# Nanobody replacements against a lipoate–protein ligase

The target is a lipoate–protein ligase from the TACK group, possibly just one domain of it.

Target sequence: MRRTSMGKTLKVEMTMNVSEGRIVNVTISGDFFAYPSETLEELELEIRGKTVEEALKIIDDYEGRVKLVGASLQDVKQLIQQAGREKPDRKSPA

Starting nanobody, numbered sequentially along the chain: QVQLQESGGGLVQAGGSLRLSCAASGSTSSISGMGWYRQAPGKEREFVAGIARDGDTLYADSVKGRFTISRDNDTVYLQMNSLKPEDTAVYYCAAQMFSPSGPDRLYIYWGQGTQVTVSS

All structures and binding effects described here are predicted by computation, not measured in a laboratory.

## CDR2 beside target V69

Problem: The reference, meaning the best design so far, is initially the starting nanobody. Its CDR2 residue T57 only grazes target V69. Characterise the predicted binding outcome of T57F.

Solution: Predicted binding is essentially unchanged, so T57 stays. F57 also just grazes V69, suggesting that the ring finds little extra surface to cover.

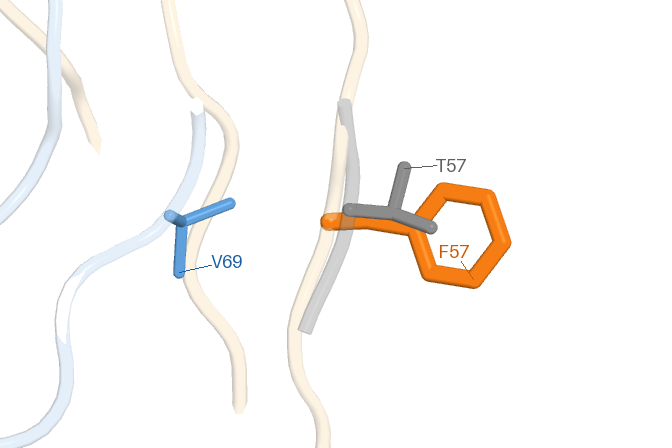
T57F near target V69, with the old side chain gray, the new one orange and target residues blue. These views use one predicted model apiece and draw its polar contacts as dashes; only those that persist from model to model count as bonds in the text.

## The loops around target D31 and F32

Problem: Binder F98, in CDR3, rests against target S29, G30 and F32. Does F98A bring about stronger predicted binding than that of the reference?

Solution: No; computed binding matches the reference, which is retained. A98 only brushes target G30 and D31. Binder S32 and L106 gain contact with target F32, while binder F47 loses target F33. The new contacts may offset the missing ring.

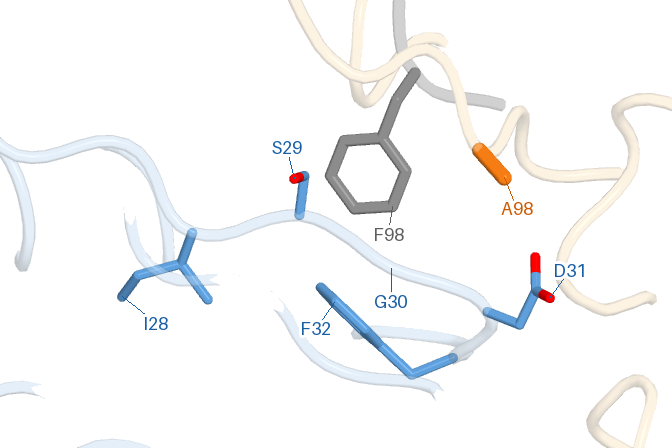
F98A with target residues I28 to F32.

Problem: Binder S32, in CDR1, touches target D31 and hydrogen-bonds to the backbone of target F32. Does S32W strengthen modelled binding to the target?

Solution: No, predicted binding gets weaker, and S32 stays. The mutant has no reliably modelled pose, so its contacts are unknown. Tryptophan may be too bulky for a site where a small polar residue meets the target backbone.

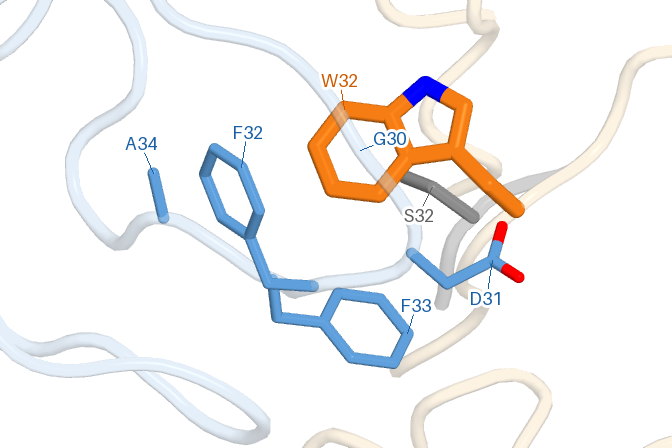
S32W with target residues G30 to A34.

Problem: Binder F98 still contacts target S29, G30 and F32. True or false: F98W strengthens predicted binding.

Solution: True, computed binding improves, and this mutant becomes the reference. W98 keeps target F32 and reaches A34 and the helix residues S37 and L40. Since alanine made little difference here, the gain probably comes from the larger ring reaching partly hydrophobic surface that phenylalanine misses.

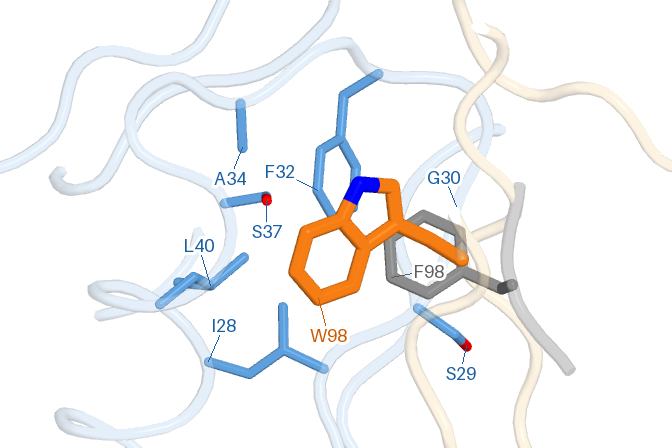
F98W with target residues including F32, A34, S37 and L40.

Problem: Binder R53, in CDR2, lies against target D31 and forms a salt bridge with it. Characterise the predicted binding outcome of R53Q.

Solution: Predicted binding is impaired, so R53 stays. Q53 still touches D31, but a neutral amide cannot form the salt bridge. The charge pairing seems to help in this particular reference.

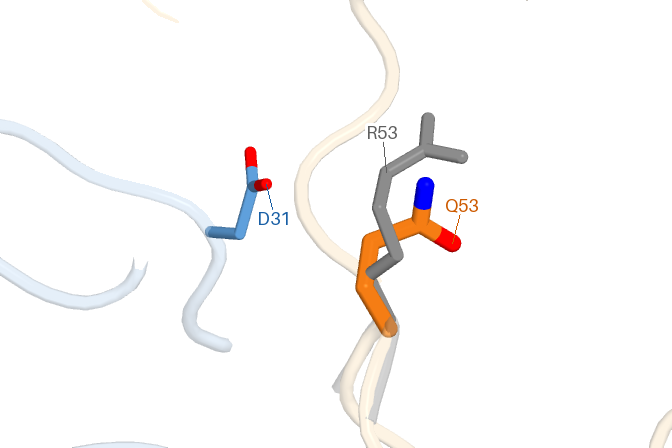
R53Q with target D31.

## CDR3 and CDR2, from the target helix to G70

Problem: Binder L106, in CDR3, sits against S37 and E41 of the target helix. Does L106N bring about stronger predicted binding than that of the reference?

Solution: Yes, stronger binding is predicted, and the reference now carries F98W+L106N. N106 makes only light contact with target E41 and E44, so tighter packing does not explain the gain. A polar amide may suit this acidic face better than a hydrophobic leucine.

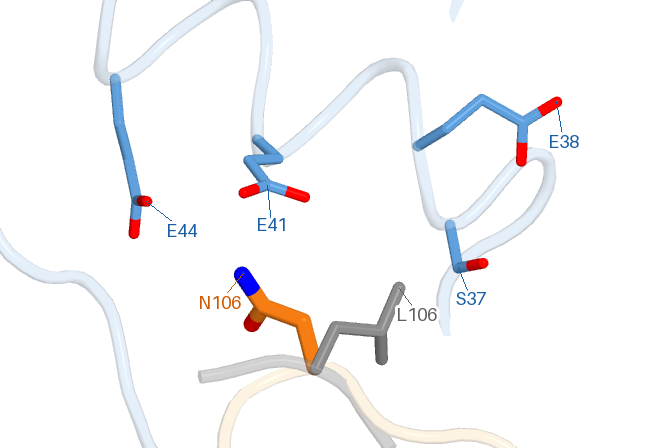
L106N with target S37, E38, E41 and E44.

Problem: Binder Q96, in CDR3, lies against target F33 and hydrogen-bonds to the backbone of target A34. Does Q96N strengthen modelled binding to the target?

Solution: No, predicted binding gets much weaker, and Q96 stays. No dependable pose emerges. Asparagine keeps the amide but is one carbon shorter, which may leave the A34 backbone out of reach.

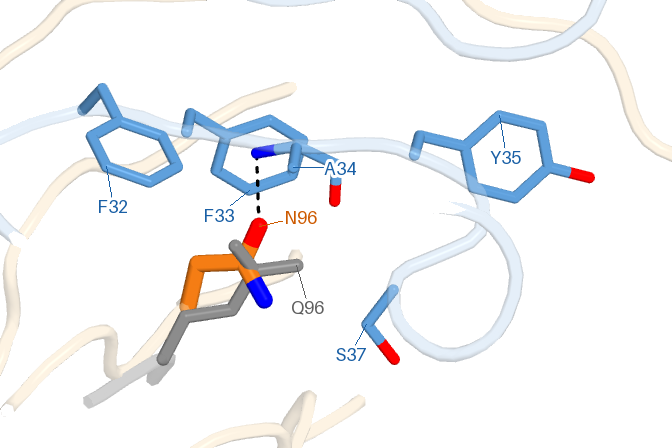
Q96N with target F32, F33, A34, Y35 and S37.

Problem: Binder D56, in CDR2, contacts target V69 and G70 and hydrogen-bonds to the G70 backbone. True or false: D56F strengthens predicted binding.

Solution: False; computed binding gets far weaker, and D56 is kept. The mutant cannot be placed on the target with confidence. A large ring may fit poorly beside this target loop, and phenylalanine's side chain cannot make conventional hydrogen bonds.

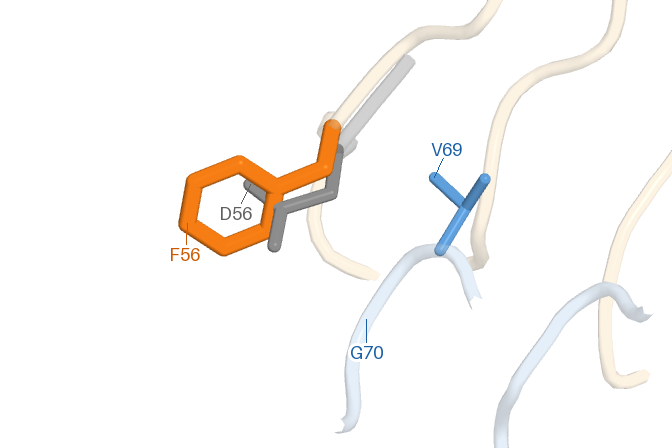
D56F with target V69 and G70.

Problem: Binder Q96 retains its contact with target F33 and its hydrogen bond to the A34 backbone. Characterise the predicted binding outcome of Q96T.

Solution: Predicted binding is severely impaired, and the reference stands. The pose is again uncertain. Threonine, like asparagine, is polar but shorter than glutamine, suggesting that this position needs reach as well as hydrogen-bonding ability.

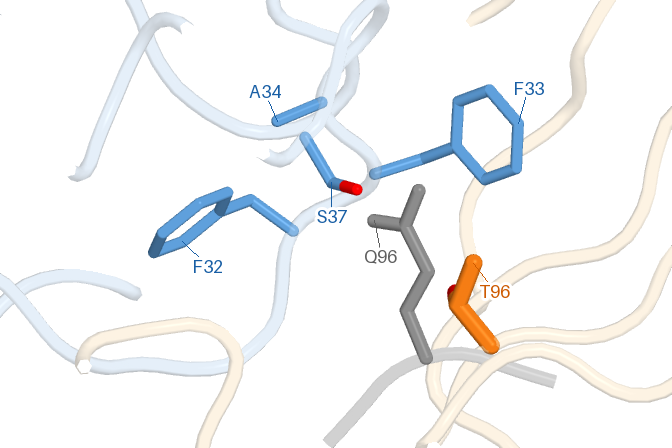
Q96T with target F32, F33, A34 and S37.

Problem: Binder I108, in CDR3, makes only slight contact with target S37. Does I108V bring about stronger predicted binding than that of the reference?

Solution: Yes, modelled binding is stronger, and the reference becomes F98W+L106N+I108V. V108 touches S37 just as lightly, and binder D56 loses its contact with target G70. These contacts do not explain the improvement.

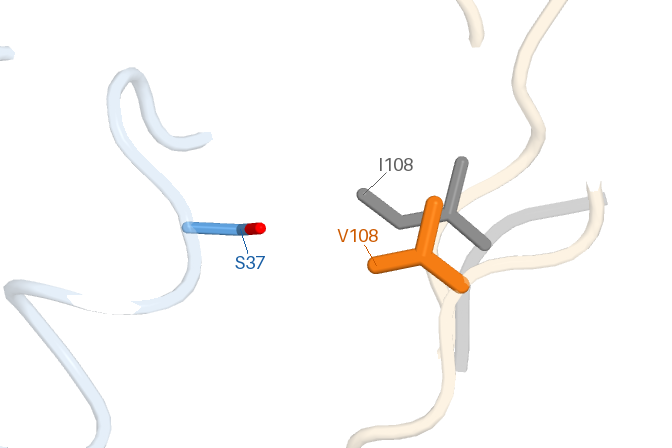
I108V with target S37.

Problem: Binder G102, in CDR3, has no persistent contact with the target. Does G102Y strengthen modelled binding?

Solution: No, predicted binding gets weaker, so G102 stays. Y102 makes no lasting contact either, although binder D56 regains target G70. The contacts offer no explanation, but glycine permits backbone angles that other residues resist, and the loop may rely on them.

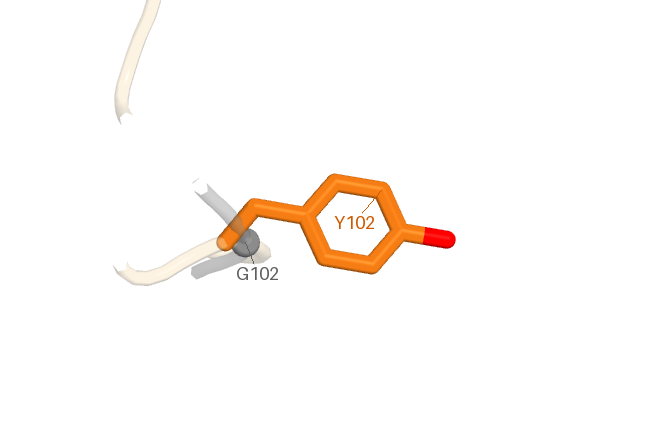
G102Y, with no target residue close enough to be drawn.

Problem: Binder T57, in CDR2, still only skims target V69. True or false: T57A strengthens predicted binding.

Solution: False; computed binding is essentially unchanged, and T57 remains. A57 skims V69 too. With both a larger and a smaller side chain tolerated, this position appears to contribute little.

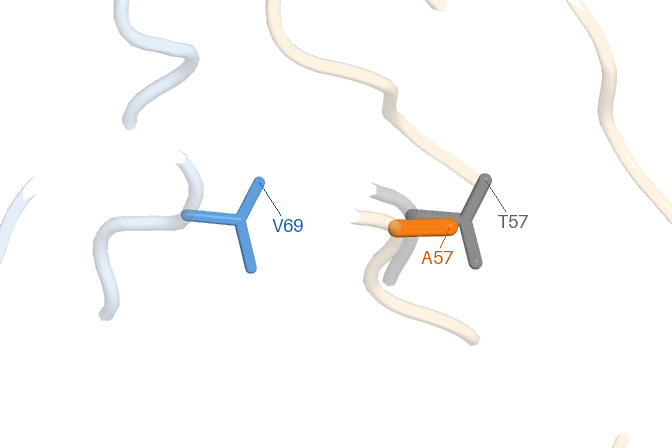
T57A with target V69.

Problem: In the current reference, binder D56 rests against target V69. Characterise the predicted binding outcome of D56Y.

Solution: Predicted binding is impaired, so D56 stays. Y56 contacts both V69 and G70, yet the wider contact brings no benefit. Both aromatic replacements lose ground here, which suggests a preference for aspartate's small size or its charge.

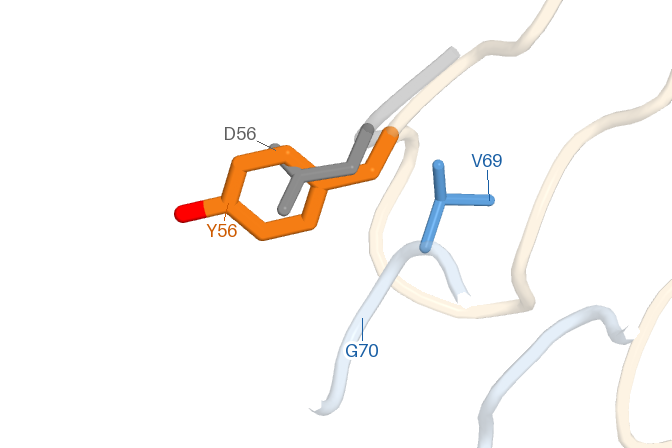
D56Y with target V69 and G70.

## CDR1 and CDR2 along target G30 to F33

Problem: Binder R53 still touches target D31 and forms a salt bridge with it, but the reference has since gained L106N+I108V. Does R53Q now bring about stronger predicted binding than that of the reference?

Solution: No; modelled binding matches the reference, which keeps R53. As before, Q53 holds the D31 contact without the salt bridge. The same replacement was unfavorable earlier, so the value of this charge pair seems to depend on the rest of the binder.

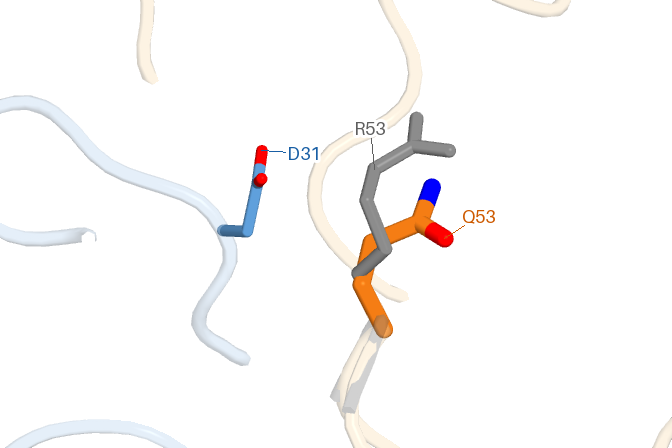
R53Q with target D31.

Problem: Binder G33, in CDR1, lightly touches target F32 and F33. Does G33A strengthen modelled binding to the target?

Solution: No, predicted binding gets weaker, and G33 is retained. A33 presses against target F33, while the binder's framework residue Y37 loses its contact with that ring. The added methyl group may nudge the ring away from Y37.

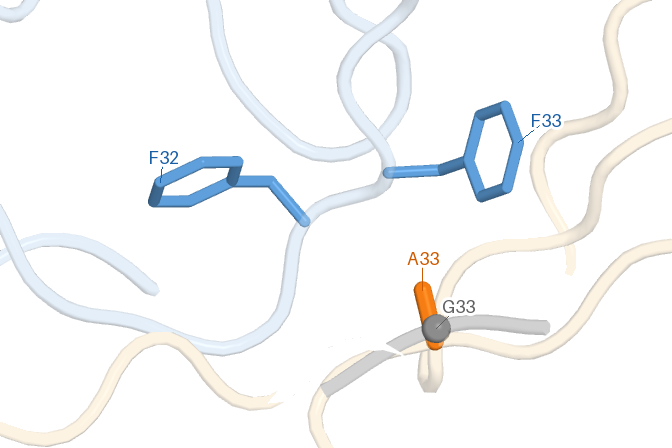
G33A with target F32 and F33.

Problem: Binder S32 now hydrogen-bonds to the backbone of target G30 and touches target D31. True or false: S32W strengthens predicted binding in this reference.

Solution: False; computed binding gets much weaker, so S32 stays. W32 lies against G30 and D31, but the hydrogen bond is gone. Both S32W mutants suggest that a bulky ring is a poor substitute for a small polar group beside this backbone.

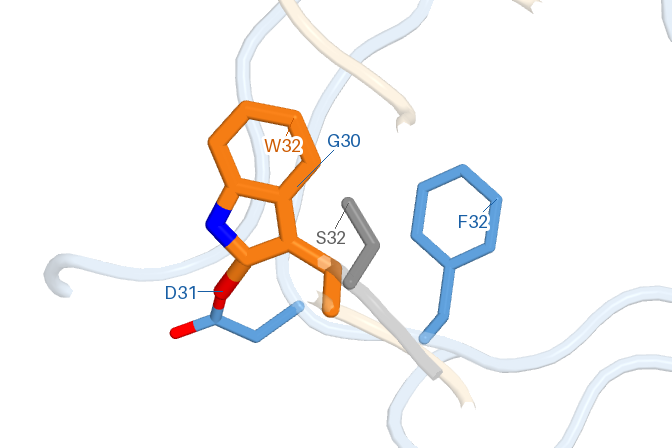
S32W with target G30, D31 and F32.

## What this target wants from a binder

The best design overall carries F98W+L106N+I108V. It is predicted to bind far better than the starting nanobody, and its interface is modelled with confidence.

Final sequence: QVQLQESGGGLVQAGGSLRLSCAASGSTSSISGMGWYRQAPGKEREFVAGIARDGDTLYADSVKGRFTISRDNDTVYLQMNSLKPEDTAVYYCAAQMWSPSGPDRNYVYWGQGTQVTVSS

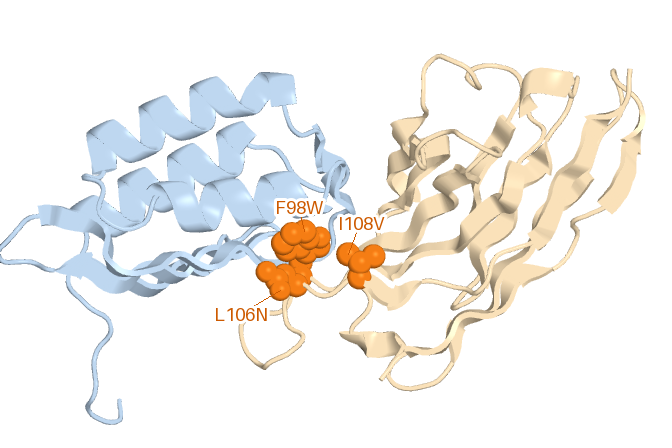
The whole final complex, with the target pale blue, the binder pale orange and the side chains that differ from the start as orange spheres.

The predictions favor a binder that covers the target's hydrophobic residues and hydrogen-bonds to the backbone beside them. Tryptophan is preferred at binder position 98, where in the final model it spans target F32, A34, S37, L40 and E41 and makes a backbone-to-backbone hydrogen bond with G30. Glutamine at binder 96 has the length to bond to the target A34 backbone, and serine at binder 32 bonds to that of G30.

At the acidic helix, the predictions favor polar asparagine over leucine at binder 106, and valine over isoleucine at 108 for reasons that remain unclear. Arginine at binder 53 pairs with target D31, though its benefit varies with the background, and position 57 tolerates both sizes tried.

Other modelled contacts are never tested by replacement. Binder Y37 and F47 cover target F33 and Y35, binder A52 meets target F32 and V69, and binder L58 meets target K67 and V69. Binder P100 rests on target S29, while binder R105 touches target T27, hydrogen-bonds to the I28 backbone and forms a salt bridge with E44.

The predictions argue against shortening binder Q96, putting tryptophan at 32, replacing D56 with an aromatic residue, or enlarging the glycines at 33 and 102.